Scientist: The target is a DUF1904 family protein from Bacillota: MPQLIFKGVKREDTIELSSKLPEKLSEMTGTPIDYFTIERPMTEYFSNGKEFEMYPLIEVIQFDRGLSLEKKMAELIQTEVKNLGYSECEVYFTHVSEDDYYE

The starting antibody Fv, numbered sequentially along each chain, is: VH: QVQLVQSGAEVKKPGASVKVSCKASGYTENYPFIEWVRQAPRQGLEWMGEILGNVDYLRLNQKFKDRVTMTRDTSTSTVYMELSSLRSEDTAVYYCARSEEYQPMAYWGQGTLVTVSS VL: DIVMTQTPLSLSVTPGQPASISCRSSQSVTKSRGKALLYWYLHKPGQPPQLLIYEASNRASGVPDRFSGSGSGTDFTLKISRVEAEDVGVYYCMQDSQPQYTFGGGTKVEIK

Predicted structure:
């Protein structure tokens, strides 16, 4: 763990991000690179009675690493996603308690 | 034990450049953010930017972005800040600082006095 | 940029008495769970700055418990319960809620 969930990102782009982003985040956080997992959910989105093309909305599931470091992680993720041609990228964190995590 | 050792004081003329070094003792792999902060005489602290080790991550204060270059020599665990087109108002003590998890600028170098005079 | 305003500009304190320093930001520096990217540094004469308080209220390692931080949103306070001679210097608040760090203008603390 950390787990990265790429909502609103194309399959090919998620594959490309998986080759680069874990290395950069590992360097930034000190977390071993093999702890990072990447997931792309297959979801449909709707708005105003029509199908909706979702903008990139990235969820990061991890232990709480503090607001300063997590802000930097979010900025890096946003930069890397936008470099692939997306005009928007939003990031949010979901924290797991160490007491709830068994390894 | 983390220590940051900076290069010595410098005297420069307007229009020149200065390059200040910051060597991290005990080279660390965790949380490798180095900040640069300056303090002009009788003024407060002013953040100039930060550099992250061996990735393309650089954050600069917009005030300086056209004049500041930050680089790293990983073989010597040394970070450099170069300020070009010096003006008299750039006379200041320049500090490097290392951030830790939760604690930005937790450890500071001794400071480098840069004097810009004609 | 977020502007950080400190009051007072200077403070002269009798040893053993409390001191209080205010920091106000031009925009909220508090995130949704009540944590604030607000920090306090002390710059003693002849030394580099040192971190005292991180995330508004947590003391950095080795900082005496007479120092305490509080506040949220745009208004923050650093308190020294009993000022000692070694506490002399300039105190700065700093925020990390935006792309660039900004410091307050500083509060000079002196002993009467």
């Amino acid at each position: 763990m950390p787990q990265l969930i790429f909502k609103g990102v194309k399959r090919e782009d998620t594959i490309e991000l998986s080759s680069k982003l874990p290395e950069k985040l590992s360097e930034m956080t000190g977390t071993p690179i093999d702890y990072f997992t990447i997931e792309r959910p297959m979801t449909e989105y709707f708005s105003n009675g029509k199908e909706f093309e979702m903008y990139p909305l990235i969820e990061v599931i991890q232990f709480d690493r503090g607001l300063s470091l997590e802000k930097k992680m979010a900025e890096l993720i946003q930069t890397e996603v936008k470099n692939l041609g997306y005009s928007e990228c939003e990031v949010y964190f979901t924290h797991v308690s160490e007491d709830d995590y068994y390894e | 034990q983390v220590q940051l050792v900076q290069s010595g004081a410098e005297v420069k003329k307007p229009g020149a450049s200065v390059k200040v070094s910051c060597k991290a003792s005990g080279y660390t792999e965790n949380y490798p953010f180095i900040e640069w902060v300056r303090q002009a005489p009788r003024q407060g602290l002013e953040w100039m930017g930060e550099i992250l080790g061996n990735v393309d991550y650089l954050r600069l204060n917009q005030k300086f972005k056209d004049r500041v270059t930050m680089t790293r020599d990983t073989s010597t665990s040394t970070v450099y800040m170069e300020l070009s087109s010096l003006r008299s108002e750039d006379t200041a003590v320049y500090y490097c600082a290392r951030s830790e998890e939760y604690q930005p600028m937790a450890y500071w170098g001794q400071g480098t006095l840069v004097t810009v005079s004609s | 940029d977020i502007v950080m305003t400190q009051t007072p500009l200077s403070l002269s304190v009798t040893p053993g008495q409390p001191a209080s320093i205010s920091c106000r930001s031009s925009q909220s520096v508090t995130k949704s769970r009540g944590k604030a990217l607000l920090y306090w540094y002390l710059h003693k004469p002849g030394q580099p700055p040192q971190l005292l308080i991180y995330e508004a209220s947590n003391r950095a390692s080795g900082v005496p418990d007479r120092f305490s931080g509080s506040g949220s949103g745009t208004d923050f306070t650093l308190k020294i319960s009993r000022v000692e001679a070694e506490d002399v210097g300039v105190y700065y608040c700093m925020q990390d809620s935006q792309p660039q760090y900004t410091f307050g203008g500083g509060t000079k603390v002196e002993i009467k």

Colleague: All the structures and binding effects we discuss are computed predictions, not measurements.

Scientist: How does changing VH tyrosine 31 to lysine affect affinity?

Colleague: It probably lowers it. Tyr31, in CDR-H1, rests against target Leu69, whereas the lysine variant cannot be placed reliably. A positive charge near target Lys72 may be unwelcome. Tyrosine stays.

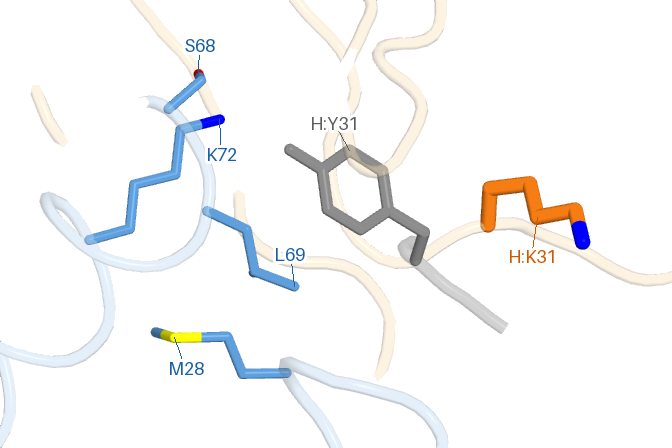
VH tyrosine 31 (gray) to lysine (orange), overlaid on the earlier pose, with target Met28, Ser68, Leu69 and Lys72 (blue). Throughout, dashed lines are the polar contacts of just the one model drawn; the description keeps to bonds found in a majority of the models.

Scientist: Does VH valine 55 to isoleucine undermine what the design already does well?

Colleague: No, it keeps pace in the predictions. Both side chains lie against target Lys24 and Glu27 from CDR-H2, so the extra carbon seems to add little. Valine stays.

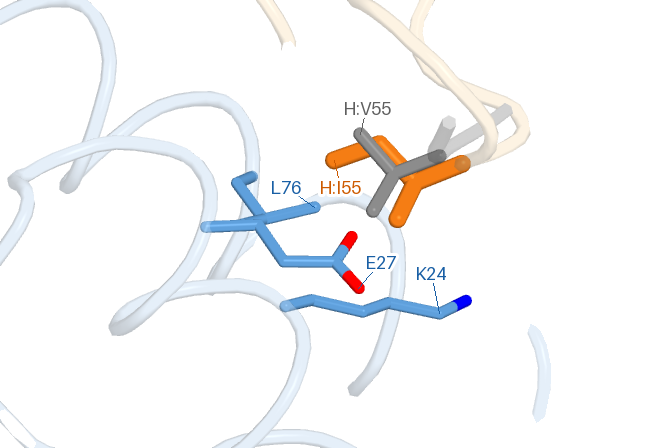
VH valine 55 to isoleucine, with target Lys24, Glu27 and Leu76.

Scientist: Briefly, how does VL lysine 35 to leucine change binding?

Colleague: It erodes predicted binding. Lys35, in CDR-L1, forms a salt bridge with target Asp64 and touches target Leu67. The variant has no dependable pose, but leucine cannot supply that charge pairing, which may explain the loss. Lysine stays.

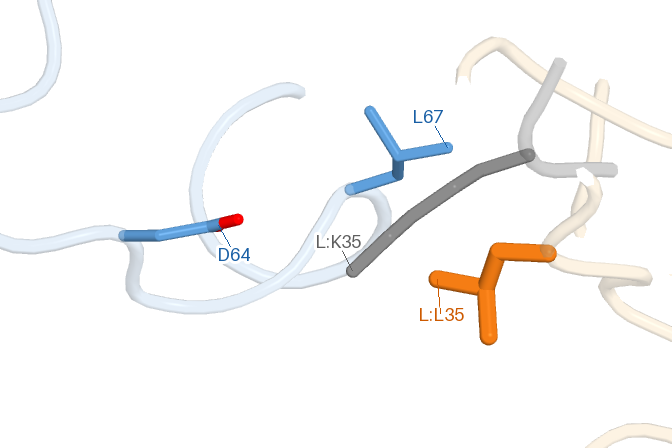
VL lysine 35 to leucine, with target Asp64 and Leu67.

Scientist: How does VL glutamate 55 to alanine alter recognition of the target?

Colleague: Modelled recognition worsens, so glutamate remains. This CDR-L2 residue has no consistent target contact at this stage, and the variant's placement is uncertain, so the contacts offer no explanation.

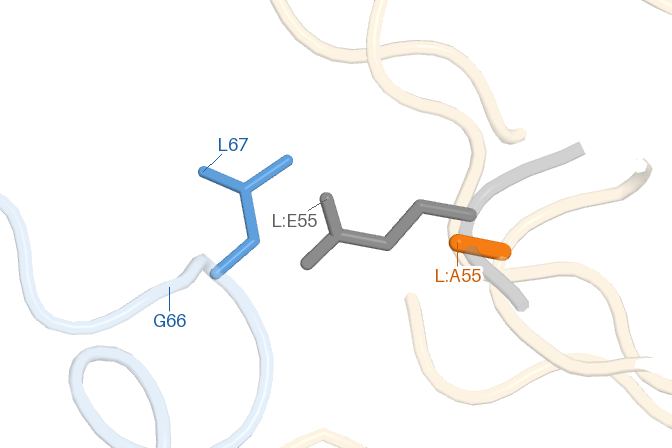
VL glutamate 55 to alanine, with target Gly66 and Leu67.

Scientist: What would you anticipate from VL leucine 37 to phenylalanine?

Colleague: A predicted improvement, making this the best design so far. In CDR-L1, leucine touches only target Leu67, while the larger ring also reaches Lys71 on the same helix, plausibly covering it better. VL Glu55 now meets target Leu67 and hydrogen-bonds to its backbone. VH Arg59 is no longer close to the like charges of target Lys71 and Lys72, although VH Tyr57 loses touch with target Met28.

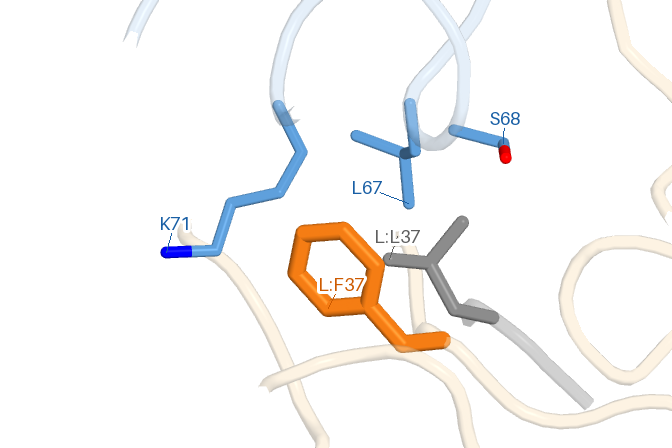
VL leucine 37 to phenylalanine, with target Leu67, Ser68 and Lys71.

Scientist: On that background, how does VH tyrosine 31 to glutamine change affinity?

Colleague: It probably leaves it unchanged. Tyr31 now hydrogen-bonds to target Ser68 and Lys72 and packs against Leu69 and Lys72, while glutamine only grazes target Glu27. New contacts elsewhere, including VH Glu101 against target Leu69, may compensate. Tyrosine stays.

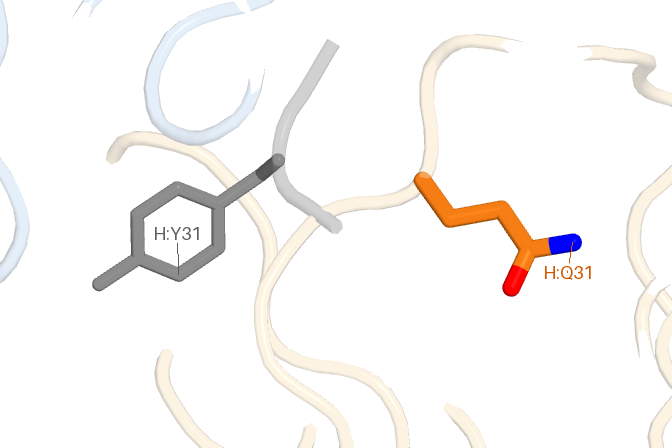
VH tyrosine 31 to glutamine, with the earlier binder overlaid on the new pose.

Scientist: Does VH tyrosine 31 to valine undermine the best design so far?

Colleague: No, it is predicted to keep pace, though it is not adopted. Valine also merely brushes target Glu27. Tyrosine's contacts therefore look dispensable here, suggesting that lysine's earlier problem is its charge.

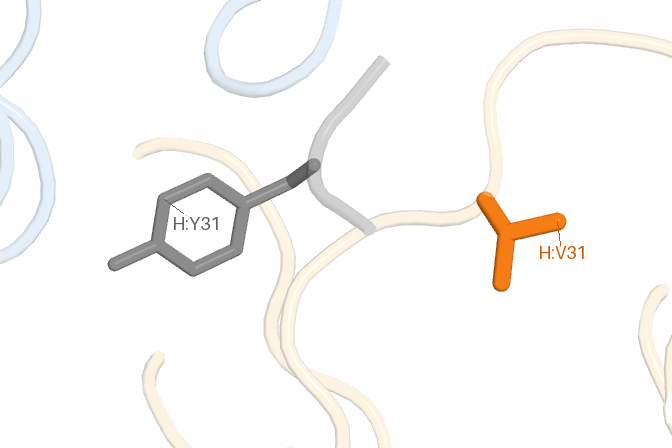
VH tyrosine 31 to valine, with the earlier binder overlaid on the new pose.

Scientist: What does VH tyrosine 102 to arginine do to binding?

Colleague: It leaves computed binding about as is. Either residue in CDR-H3 hydrogen-bonds to the backbone of target Asp64 and lies against Arg65 and Gly66. Arginine adds a salt bridge to Asp64, and VH Asn30 reaches target Gly30, but VH Tyr31 loses its hydrogen bond to target Ser68. These changes may cancel out. Tyrosine stays.

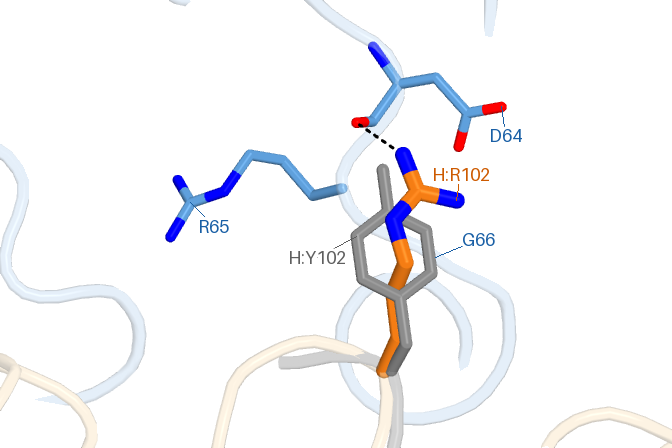
VH tyrosine 102 to arginine, with target Asp64, Arg65 and Gly66.

Scientist: How does VH phenylalanine 33 to aspartate alter recognition?

Colleague: Predicted recognition worsens, and the substitution is dropped. Phe33, in CDR-H1, packs against target Met28 and Lys72. Aspartate trades that for a salt bridge to Lys72, and VH Tyr31 loses contacts too. With VH Glu35 and Glu50 already pairing with that lysine, another acid may not repay the lost nonpolar contact.

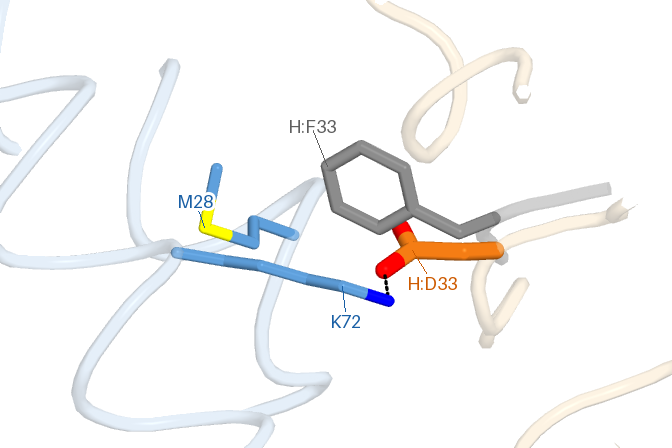
VH phenylalanine 33 to aspartate, with target Met28 and Lys72.

Scientist: What outcome would you expect from VH aspartate 56 to arginine?

Colleague: A large decline in predicted binding, so aspartate stays. Asp56, in CDR-H2, makes no lasting target contact, and the variant has no reliable pose. The contacts leave the cost of this charge reversal unexplained.

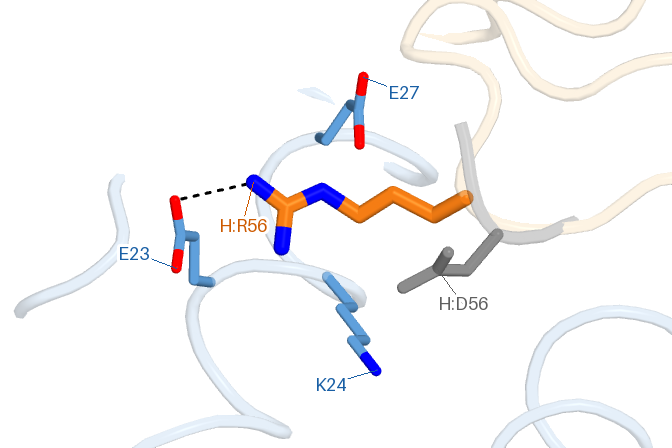
VH aspartate 56 to arginine, with target Glu23, Lys24 and Glu27.

Scientist: How does VH phenylalanine 33 to isoleucine change affinity?

Colleague: It probably raises it, and isoleucine is carried forward. It keeps the packing against target Lys72, though here it misses Met28, and VH Tyr31 loses its hydrogen bonds to target Ser68 and Lys72. Those losses don't explain a gain. Given the aspartate result, a compact but still nonpolar side chain may simply fit better.

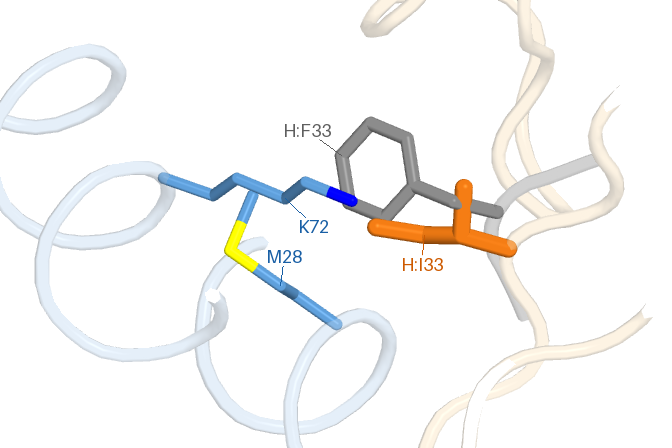
VH phenylalanine 33 to isoleucine, with target Met28 and Lys72.

Scientist: Does VH tyrosine 57 to tryptophan undermine what that design does well?

Colleague: No, it is predicted to build on it, becoming the best design so far. In CDR-H2, Tyr57 at this point touches only target Met28, while tryptophan also reaches Lys72, Glu75 and Leu76. Its broader ring spans two helices, which plausibly outweighs a lost backbone hydrogen bond between VH Asn54 and target Glu27.

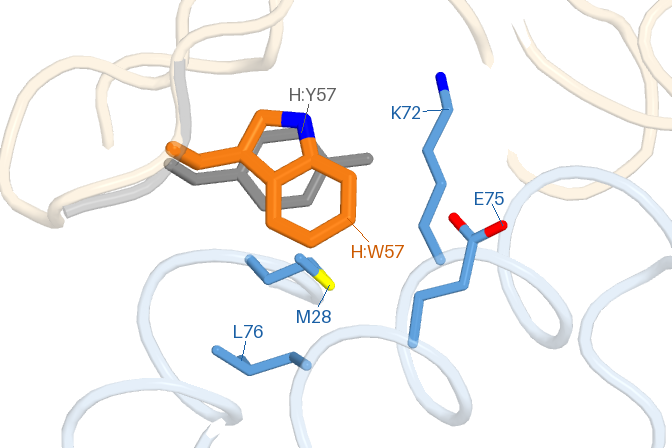
VH tyrosine 57 to tryptophan, with target Met28, Lys72, Glu75 and Leu76.

Scientist: Briefly, how does VL phenylalanine 37 to leucine change binding?

Colleague: It sharply erodes modelled binding. Leucine keeps target Leu67 but no longer reaches Lys71. VH Arg59 again sits near that lysine's like charge, and VH Trp57 loses contact with target Lys72. Although some hydrogen bonds appear elsewhere, this reversal supports the value of the ring, which stays.

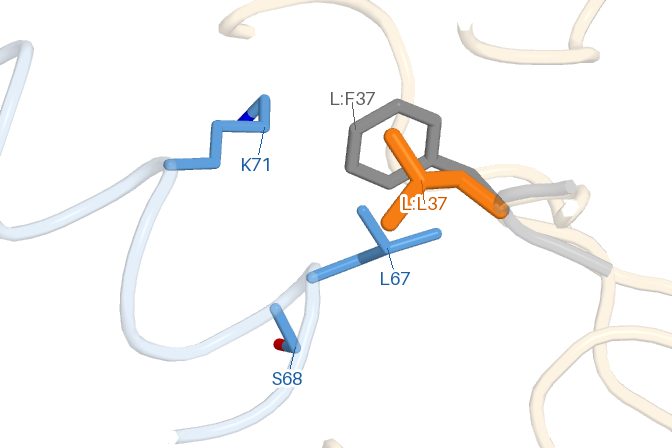
VL phenylalanine 37 to leucine, with target Leu67, Ser68 and Lys71.

Scientist: How does VL aspartate 96 to glutamine alter recognition?

Colleague: Recognition is predicted to worsen greatly. Asp96, in CDR-L3, hydrogen-bonds to target Ser68, while the variant cannot be positioned with confidence. A short, charged acceptor may suit that hydroxyl better than a longer, neutral amide. Aspartate stays.

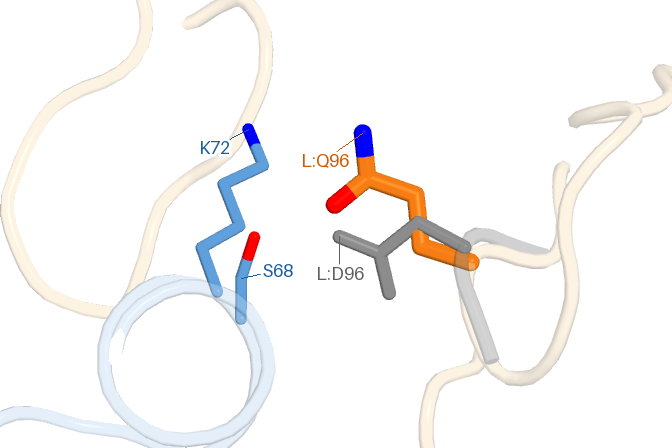
VL aspartate 96 to glutamine, overlaid on the earlier pose, with target Ser68 and Lys72.

Scientist: What would you anticipate from VH glutamate 29 to arginine?

Colleague: Essentially no change in computed binding. Glu29, in CDR-H1, has no regular partner on the target, whereas arginine lies against target Thr29 and Gly30. Extra contact there seems to be worth little, and glutamate remains.

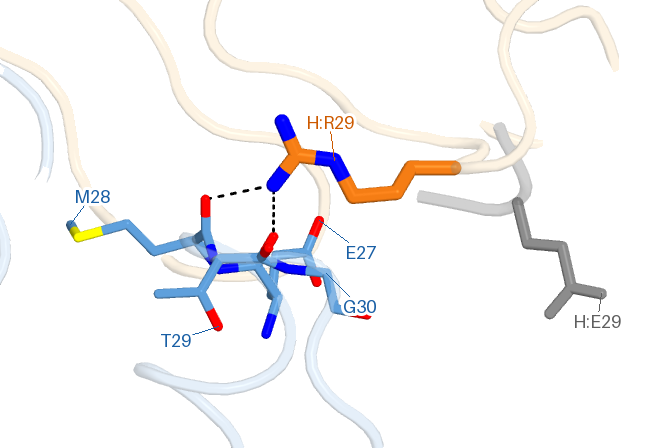
VH glutamate 29 to arginine, with target Glu27, Met28, Thr29 and Gly30.

Scientist: How does VL proline 99 to histidine change affinity?

Colleague: It probably lowers it. Both residues only skim target Glu75, but the variant loses packing between VH Ile33 and target Met28, present in the best design so far, and a backbone hydrogen bond between VL Ser97 and target Lys71. Proline, whose rigidity may hold CDR-L3 in shape, stays.

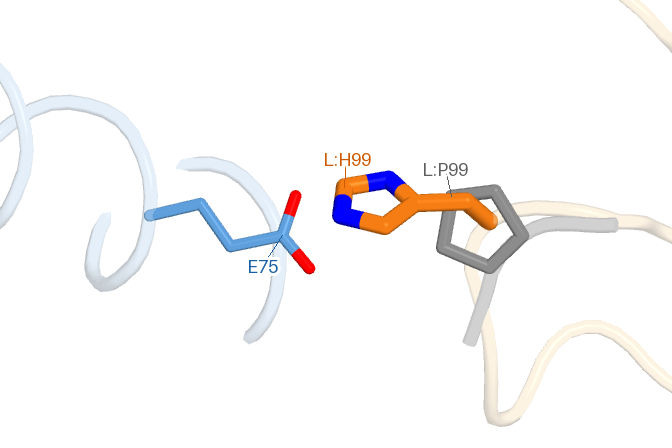
VL proline 99 to histidine, with target Glu75.

Scientist: Does VH leucine 52 to arginine undermine the best design so far?

Colleague: Yes, severely, according to the predictions. Leu52, in CDR-H2, nestles against target Glu27 and Met28. Arginine instead contacts target Lys72 and forms a salt bridge with Glu75. The pose shifts and VH Trp57 loses its packing against both residues, so the new bridge seems to displace more useful contacts. Leucine stays.

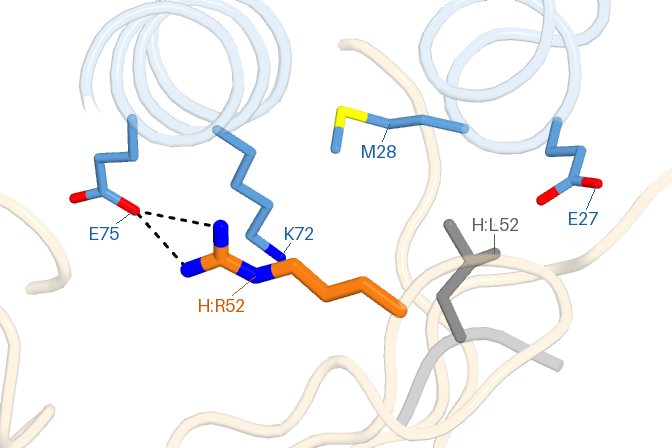
VH leucine 52 to arginine, with target Glu27, Met28, Lys72 and Glu75.

Scientist: Which design comes out best overall?

Colleague: The one combining VL leucine 37 to phenylalanine, VH phenylalanine 33 to isoleucine and VH tyrosine 57 to tryptophan. It is predicted to bind far better than the starting design, with moderate confidence in the modelled interface. Its sequence is: VH: QVQLVQSGAEVKKPGASVKVSCKASGYTENYPIIEWVRQAPRQGLEWMGEILGNVDWLRLNQKFKDRVTMTRDTSTSTVYMELSSLRSEDTAVYYCARSEEYQPMAYWGQGTLVTVSS VL: DIVMTQTPLSLSVTPGQPASISCRSSQSVTKSRGKAFLYWYLHKPGQPPQLLIYEASNRASGVPDRFSGSGSGTDFTLKISRVEAEDVGVYYCMQDSQPQYTFGGGTKVEIK

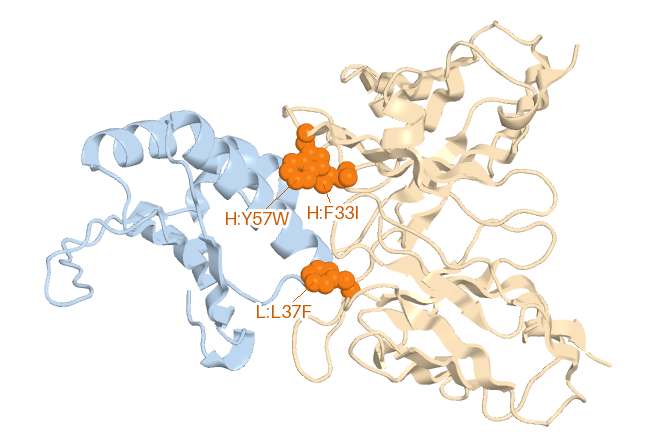
The final complex, with the target pale blue, the binder pale orange and the substituted side chains as orange spheres.

Scientist: So what does this target want from a binder?

Colleague: The predictions favor well-fitted nonpolar side chains against its helices. Aromatic rings suit VL 37, over target Leu67 and Lys71, and VH 57, where tryptophan spans target Met28, Lys72, Glu75 and Leu76. Branched aliphatic residues suit VH 33 and 52, beside target Met28.

Around that packing, the favored design matches the target's charges. VH Glu35 and Glu50 pair with target Lys72, VH Arg59 with target Glu75, and VH Glu101 with target Arg65, though no variant tests these directly. VL 35 appears to need its lysine for target Asp64, and VL 96 its aspartate for target Ser68. VH 29, 31, 55 and 102 tolerate some change without clear benefit.

The predictions argue against lysine at VH 31, arginine at VH 56, and assuming that residues with little contact, such as VL Pro99 or initially VL Glu55, are free to change. They also disfavor trading the nonpolar packing at VH 33 or 52 for another salt bridge.